The target is a VRR-NUC domain-containing protein from Hyphomicrobiales.

Target sequence: MERTKETDIQRAICDYLALKGYFFWRQNTGGMFREGRYFSLPKYSMRGIPDIILIKGGRFIGIEVKNKTGKLSPHQADFARECVKNGGDYIVAKSIDDVQAAGL

Starting nanobody, numbered sequentially along the chain: QVQLQESGGGLVQAGGSLRLSCAASGSISSDDIMGWYRQAPGKEREFVAAISPSGVTLYADSVKGRFTISRDNAKNTVYLQMNSLKPEDTAVYYCAVKKYYGRTFDYWGQGTQVTVSS

The two are predicted to dock like this:
């Protein structure tokens, strides 16, 4: 199998962050459709929020997890731009190596 | 509460090997992070190695390539294989656990002495 599920990659990254002792959490990105019903996001919700949010040295660091072939959605790309514009960091990670390369 | 019992320490000549074990009991979970720290006389306790439930490992630079951490989730036991030992590795070695819901290592064993003679 060449493709690894994003949830497995996310788990490995979270394990790494926990071993390093960083302050982070997994962000629930909300359900658009479940139990056969469509649900809209609450007012003032933001689309494209990273899978993992970390704070280090007062900086917001968003980590978007993608498998080997995964790409940012338009909403994720919009979030990434706004995050950087407002002083945050944004990392697209397909493995622990990507997280380490970003200085974590 | 989590109880931790280290074993496998002892006296060994430089270049030798030792294998430490730490059995966890009580409210331990297979989702907890397990690790090893050490403290030499007159020095602060320092990180040696840790292993996540999924097998992700982290090592202090001073031990990379010489020490290997592993775990047996069925036995709630963590191991530290120490090869190519140096006198600088002489310390009391402590097993430690970070609860899956916790942010720090809050549970510690009593320690096992490792002495490496030149």
């Amino acid at each position: 199998m060449e493709r690894t599920k994003e949830t497995d990659i996310q788990r490995a990254i979270c394990d790494y962050l926990a071993l390093k002792g960083y302050f982070f959490w997994r962000q629930n990105t909300g359900g658009m459709f479940r139990e056969g019903r469509y649900f809209s996001l609450p007012k003032y919700s933001m689309r494209g929020i990273p899978d993992i949010i970390l704070i280090k040295g007062g900086r917001f660091i968003g980590i978007e997890v993608k498998n080997k072939t995964g790409k940012l959605s338009p909403h994720q790309a919009d979030f990434a731009r706004e995050c950087v514009k407002n002083g945050g960091d944004y990392i697209v990670a397909k493995s622990i190596d990507d997280v380490q390369a970003a200085g974590l | 509460q989590v109880q931790l019992q280290e074993s496998g320490g002892g006296l060994v000549q430089a270049g030798g090997s030792l294998r430490l074990s730490c059995a966890a009991s009580g409210s331990i979970s297979s989702d907890d992070i397990m690790g090893w720290y050490r403290q030499a006389p007159g020095k602060e306790r320092e990180f040696v190695a840790a292993i996540s439930p999924s097998g992700v490992t982290l090592y202090a630079d001073s031990v990379k390539g010489r020490f290997t951490i592993s775990r047996d989730n069925a036995k709630n036991t963590v191991y530290l294989q120490m090869n190519s030992l140096k006198p600088e590795d002489t310390a009391v070695y402590y097993c430690a656990v970070k609860k899956y819901y916790g942010r720090t290592f809050d549970y510690w064993g009593q320690g096992t002495q490792v002495t490496v003679s030149s």

All structures and binding outcomes here are predictions from modeling, not measurements.

What happens when the binder receives S52G+S54Y? Both serines sit in its CDR2 loop and hydrogen bond to target D15, and S52 also rests against target D15 and L19.

The pair outperforms the starting design in silico and becomes the current lead. Y54 lies against target R11 and D15, G52 only grazes the surface, and binder L58 loses contact with target K20. Target D15 now takes hydrogen bonds from the binder's backbone at Y54, G55 and V56. Removing the side chain at 52 may let the loop close around the carboxylate, though neither change can be credited alone.

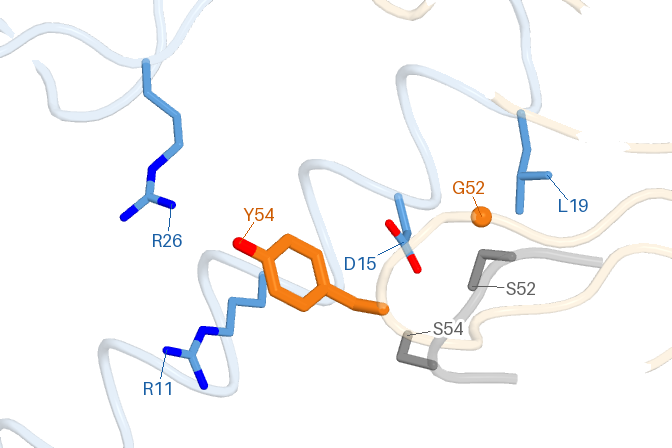
S52G+S54Y near target R11, D15, L19 and R26, with old side chains in gray, new ones in orange and target residues in blue. In every panel, a dashed line is a polar contact in that particular model; a bond that most other predictions lack is treated as absent in the text.

How does P53D fare, replacing a CDR2 proline that only brushes target D15?

It underperforms the current lead in silico, so proline stays. D53 adds a backbone hydrogen bond to target D15, and binder L58 regains target K20, so the contacts alone do not explain the drop. Proline may help hold the loop's shape, and a negative charge near the target's aspartate could carry a further cost.

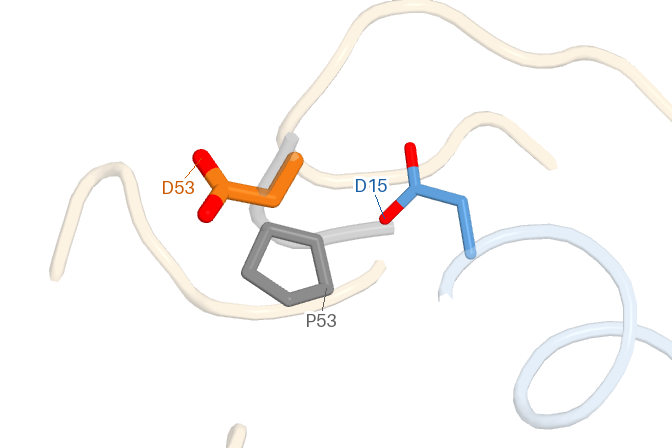
P53D beside target D15.

What about Y54R+R103K? Binder Y54 leans on target R11 and D15 and bonds to D15 through its backbone, while R103 in CDR3 lies against target G21 and F23.

In silico, this variant underperforms the current lead and is set aside. R54 forms a salt bridge with target D15 but brings its positive charge up against target R11. The backbone bonds from binder G55 and V56 disappear and K103 finds no lasting contact, although L58 reaches target K20. The salt bridge apparently cannot repay these losses, and either change could be responsible.

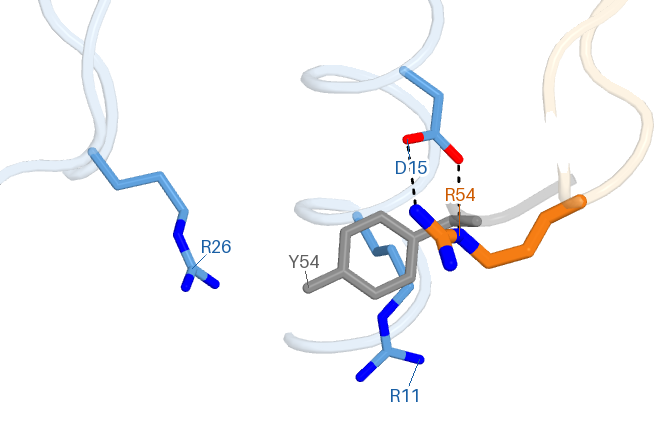
Y54R with target R11, D15 and R26.

Where does V56F+K98M take the design? V56 in CDR2 nestles against target A12, D15 and L19 and makes a backbone bond to D15. K98 in CDR3 hydrogen bonds to the backbone of target A18 and L19.

The variant underperforms by a wide margin in silico, and both changes are dropped. It cannot be placed reliably on the target, so its contacts are unknown. Phenylalanine may be too large for the space against the helix, and methionine cannot donate lysine's hydrogen bonds, but this round does not separate the effects.

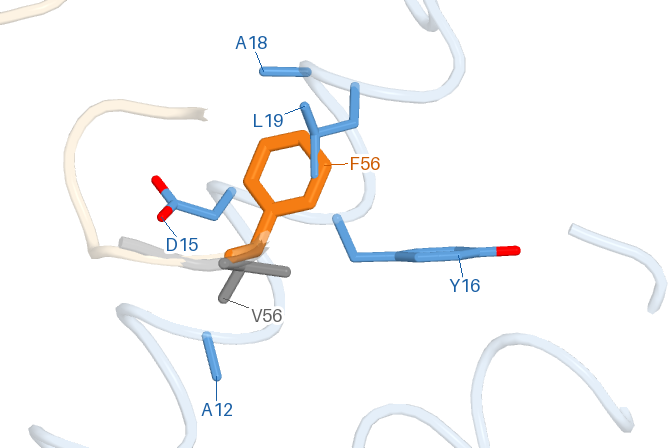
V56F overlaid on the earlier design's pose, with target A12, D15, Y16, A18 and L19.

What comes of Y101S, at a CDR3 tyrosine that has no consistent contact with the target?

Serine outperforms tyrosine in silico and joins S52G+S54Y in the current lead. S101 has no consistent contact in this model either, so the interface offers no direct explanation. A smaller residue might suit the conformation of CDR3, but that is conjecture.

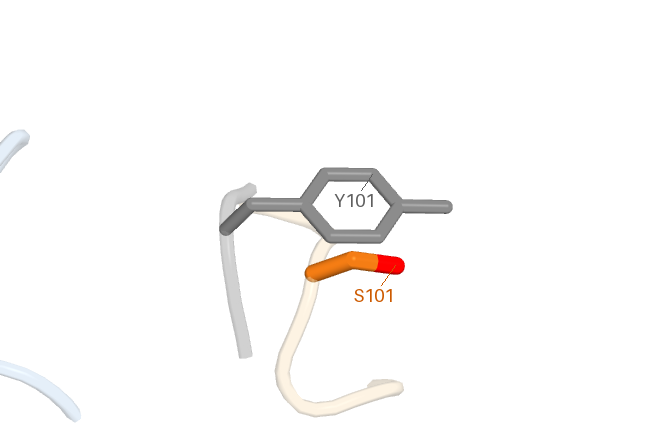
Y101S, with no target residue near enough to be drawn.

How does the binder respond to G52E+Y54F? Its G52 lightly touches target D15 and L19, and Y54 sits against target R11 and D15, with a backbone bond to the latter.

This pair falls far short, underperforming the current lead in silico, and is discarded. No dependable bound arrangement emerges. Glutamate is the likelier culprit, since it adds bulk and negative charge beside target D15, whereas phenylalanine removes only a hydroxyl. Without a test of Y54F alone, that remains an inference.

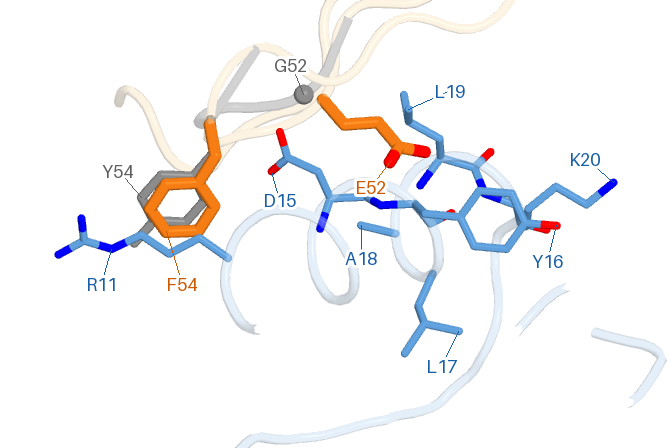
G52E+Y54F overlaid on the earlier design's pose, with target R11 and D15 through K20.

What does D32I+G52S do? D32 in CDR1 makes no lasting target contact, and G52, which returns to its original serine, skims target D15 and L19.

The combination heavily underperforms in silico, leaving the current lead in place. I32 stays out of steady contact, while binder S52 and Y100 each touch and hydrogen bond to target D15. The backbone bonds from binder Y54, G55 and V56 are all lost. Serine seems to compete with the loop's backbone for the aspartate, which supports a role for glycine at 52, although D32I may also contribute.

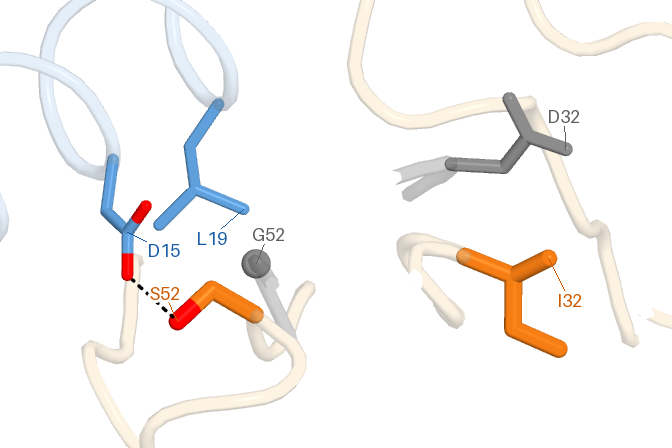
D32I+G52S with target D15 and L19.

And P53H, which puts histidine where the CDR2 proline makes glancing contact with target D15?

Histidine underperforms the current lead in silico and is not kept. Like aspartate before it, H53 gains a backbone hydrogen bond to target D15. Since such different side chains give the same result, the loss of proline is the likely common cause. Its ring restricts the backbone and may prepare the turn for binding.

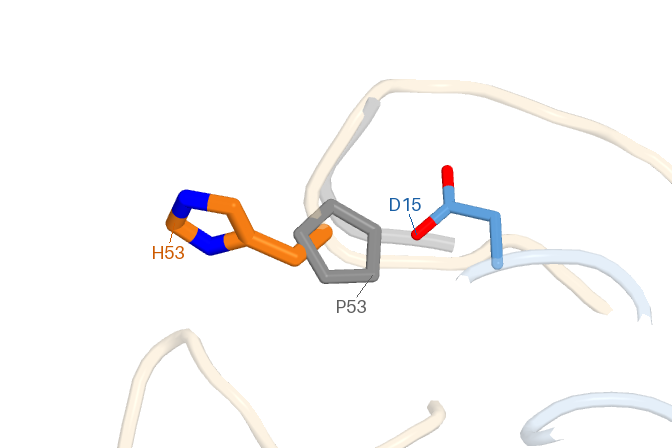
P53H next to target D15.

What follows from I33E+V56Y? I33 in CDR1 rests on target A18 and L19. Binder V56 fits against target A12, D15, L19 and I96, with its backbone bonded to D15.

In silico the variant greatly underperforms the current lead, and neither change is retained. The modeling yields no trustworthy placement. Glutamate would put a charge against a nonpolar patch, and tyrosine could crowd the space that valine fills. Either might be enough to disrupt the fit.

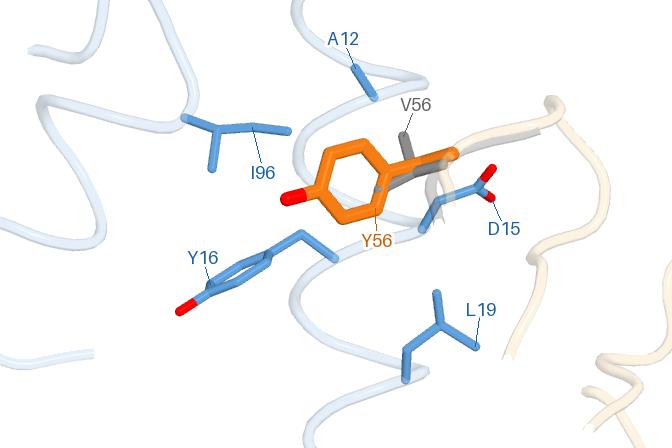
V56Y among target A12, D15, Y16, L19 and I96.

How about A50L+L58W, which enlarges two CDR2 side chains? A50 just reaches target L19, and L58 sits against that same leucine.

The pair underperforms severely in silico, so the current lead stands. There is no reliable bound structure from which to read new contacts. Larger hydrophobic groups help only where there is room, and the space around target L19 may not hold both leucine and tryptophan. Whether either would be tolerated alone is unknown.

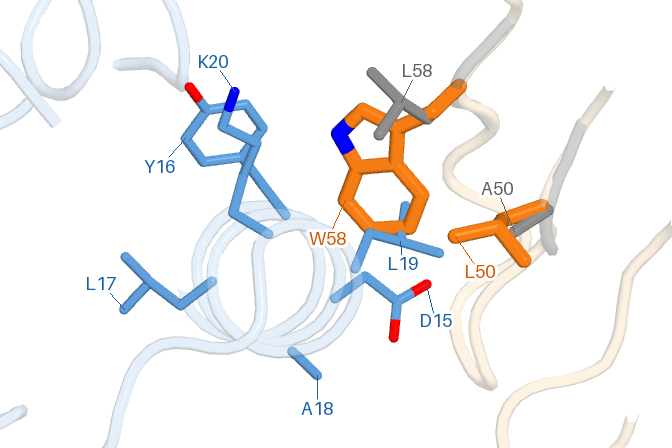
A50L+L58W overlaid on the earlier design's pose, with target D15 through K20.

What is the effect of G52R alone, where the binder's glycine makes faint contact with target D15 and L19?

Arginine underperforms glycine by a large margin in silico and is rejected. Although its charge complements target D15, the variant settles into no convincing position. Serine, glutamate and arginine at 52 have each appeared in much poorer designs, suggesting that space or backbone flexibility matters more here than charge.

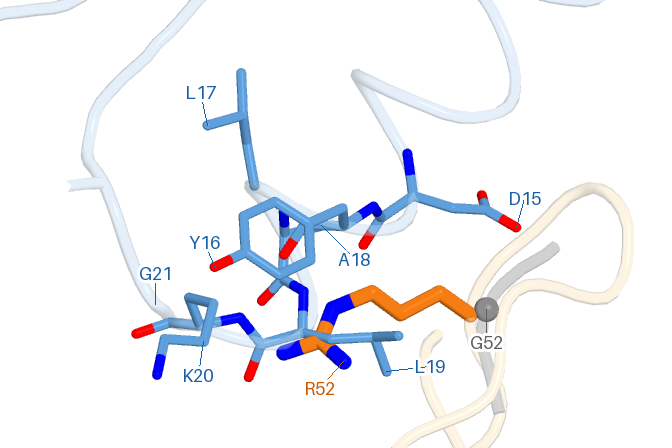
G52R overlaid on the earlier design's pose, with target D15 through G21.

What if A50G removes the CDR2 methyl group that grazes target L19?

This change outperforms the current lead in silico and is carried forward. G50 still only grazes target L19, but binder L58 gains contact with target K20, while binder I33 loses its contact with L19. The extra room or flexibility may let the binder settle a little differently on the helix, though this exchange does not clearly account for the gain.

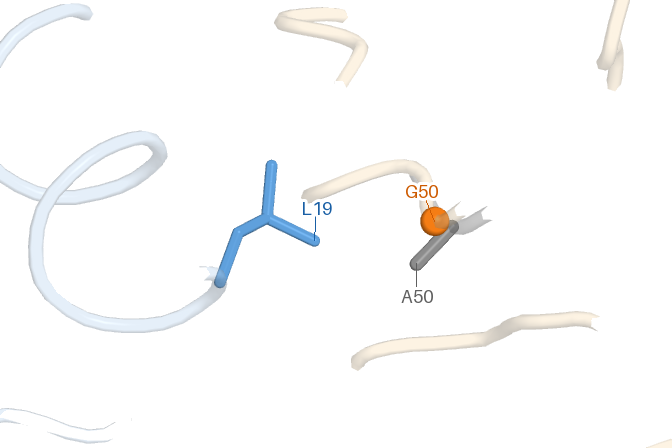
A50G near target L19.

How does T57Q compare, at a CDR2 threonine with only marginal contact to target L19?

It runs about level with the current lead in silico, and threonine is retained. Q57 touches target L19 just as lightly, and no other contacts shift. The side chain at this position probably contributes little to the interface.

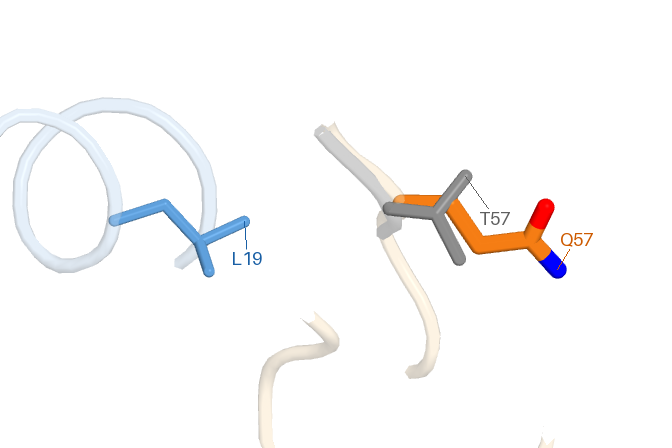
T57Q alongside target L19.

What does the design make of Y54Q? The binder's tyrosine lies across target R11 and D15, and its backbone bonds to D15.

Glutamine sharply underperforms in silico, so tyrosine remains. Q54 scarcely reaches either target residue, and the backbone bonds to D15 from binder positions 54, 55 and 56 vanish. Binder I33 recovers contact with target L19, evidently without making up the difference. The aromatic ring may both supply contact surface and steady the loop around the aspartate.

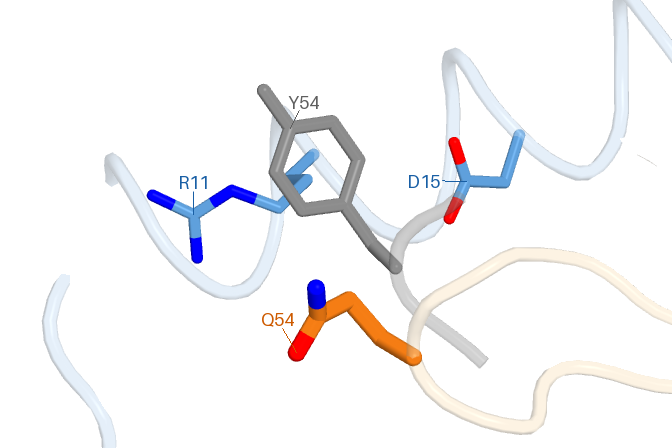
Y54Q with target R11 and D15.

And Y54K, which gives a positive charge to the same binder position, where tyrosine meets target R11 and D15?

The lysine variant underperforms the current lead in silico and is passed over. K54 touches target R11, placing like charges close together, and forms no salt bridge with target D15. Binder I33 again picks up target L19, while G55 and V56 lose their backbone bonds. Repulsion may play a part, but neutral glutamine fares worse still, so the missing ring is the more consistent explanation.

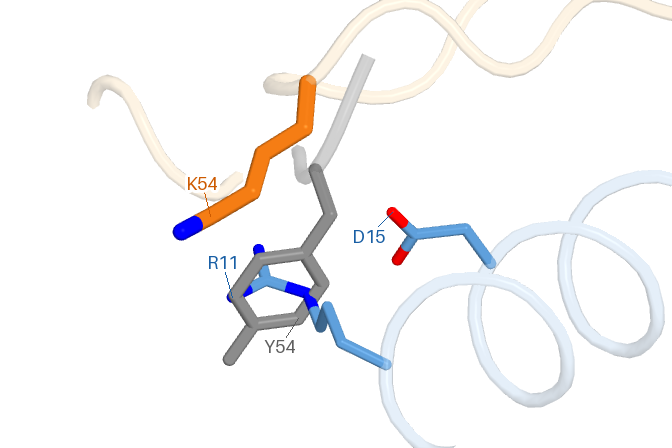
Y54K beside target R11 and D15.

What happens with Y54R on its own, replacing that tyrosine against target R11 and D15 while binder R103 stays intact?

In silico it underperforms the current lead by a long way and is not adopted. R54 contacts target R11 and makes a salt bridge to D15, and binder I33 regains target L19. However, the backbone bonds from binder positions 54 through 56 are gone. A charge pair on a flexible side chain appears to be a poor substitute for a loop fitted around the carboxylate.

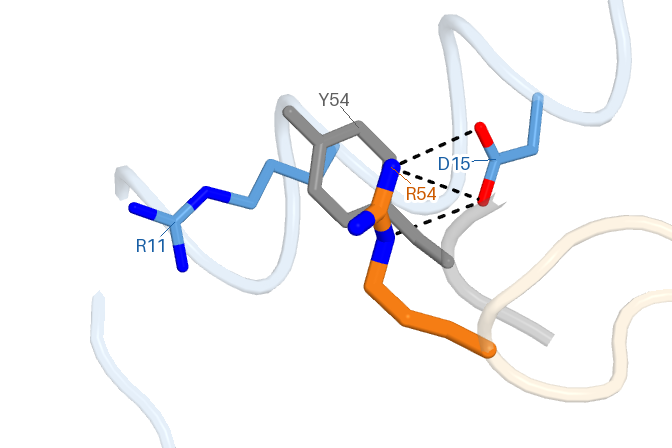
Y54R near target R11 and D15.

How does V56I turn out? The binder's valine sits against target A12, D15 and I96 and bonds to D15 through its backbone.

Isoleucine roughly matches the current lead in silico, so valine stays. I56 keeps the same neighbors and the same backbone bond. Both side chains are nonpolar and branch close to the backbone, and the extra carbon seems to fit without adding anything useful.

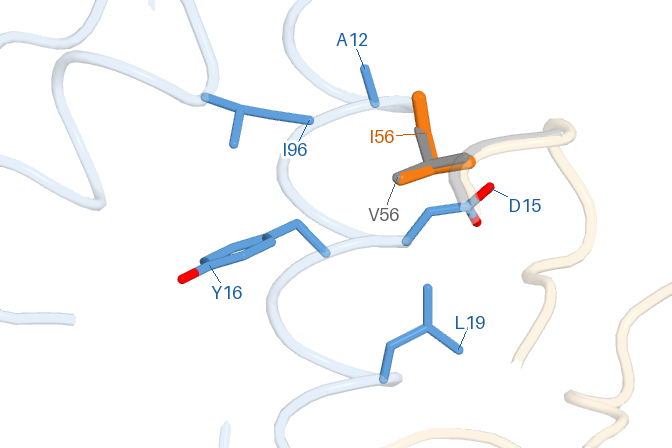
V56I among target A12, D15, Y16, L19 and I96.

What results from Y54D, an acid in place of the binder tyrosine that covers target R11 and D15 and makes a backbone bond to D15?

Aspartate strongly underperforms the current lead in silico and is left out. D54 keeps contact with target R11 and its own backbone bond, but its charge sits close to that of target D15, and the bonds from binder G55 and V56 are lost. Repulsion probably adds to a problem shared by every lone replacement of Y54: without the ring, the neighboring backbone lets go of the aspartate.

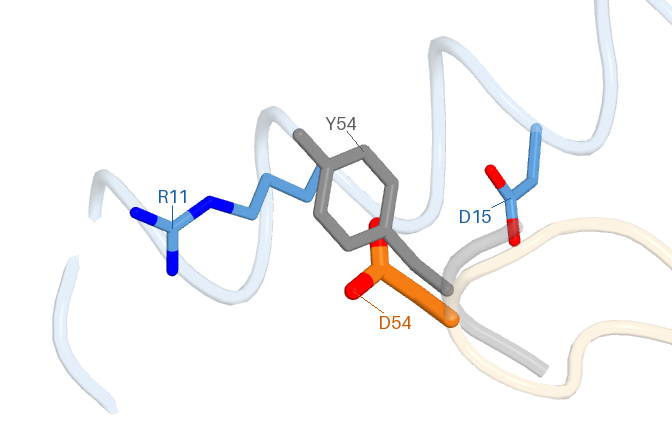
Y54D next to target R11 and D15.

Which design comes out best overall?

It carries A50G+S52G+S54Y+Y101S and far outperforms the starting nanobody in silico, with moderate confidence in its predicted interface. In this model, binder S101 rests against target A18 and F24, contacts not seen when that change first appears.

Final sequence: QVQLQESGGGLVQAGGSLRLSCAASGSISSDDIMGWYRQAPGKEREFVAGIGPYGVTLYADSVKGRFTISRDNAKNTVYLQMNSLKPEDTAVYYCAVKKYSGRTFDYWGQGTQVTVSS

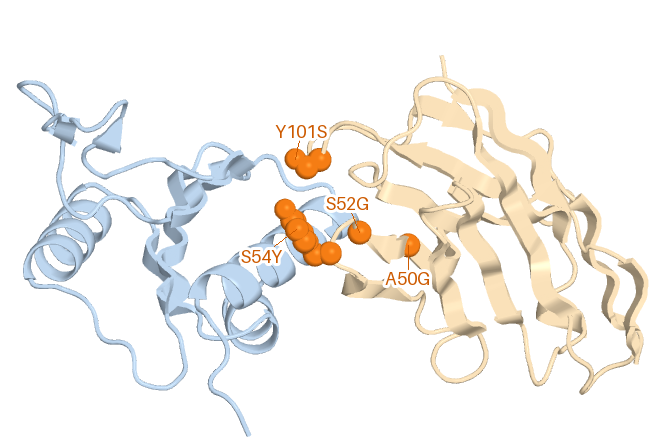
The whole final complex, with the target in pale blue, the binder in pale orange and side chains that differ from the start as orange spheres.

So what does this target want from a binder?

The predictions favor a CDR2 loop that holds target D15 through the backbone of binder positions 54, 55 and 56. That arrangement does best with glycine at 52, proline at 53 and tyrosine at 54, lying against target R11 and D15. Binder position 56 suits a modest branched hydrophobic residue, valine or isoleucine, against target A12 and I96. Around this core, nonpolar binder residues I33 and L58 meet target A18, L19 and K20, and binder K98 donates a hydrogen bond to the backbone of target A18, though none of these binder positions is varied alone. Small residues are favored at binder positions 50 and 101, while 57 accepts threonine or glutamine.

The predictions disfavor adding a side chain at binder position 52, replacing P53, or trading Y54 for glutamine or a charged residue, even one that forms a salt bridge. Large aromatics at 56 or 58 also look risky, although that evidence comes only from paired changes. A new polar contact does not appear worth having if it costs the backbone's hold on target D15.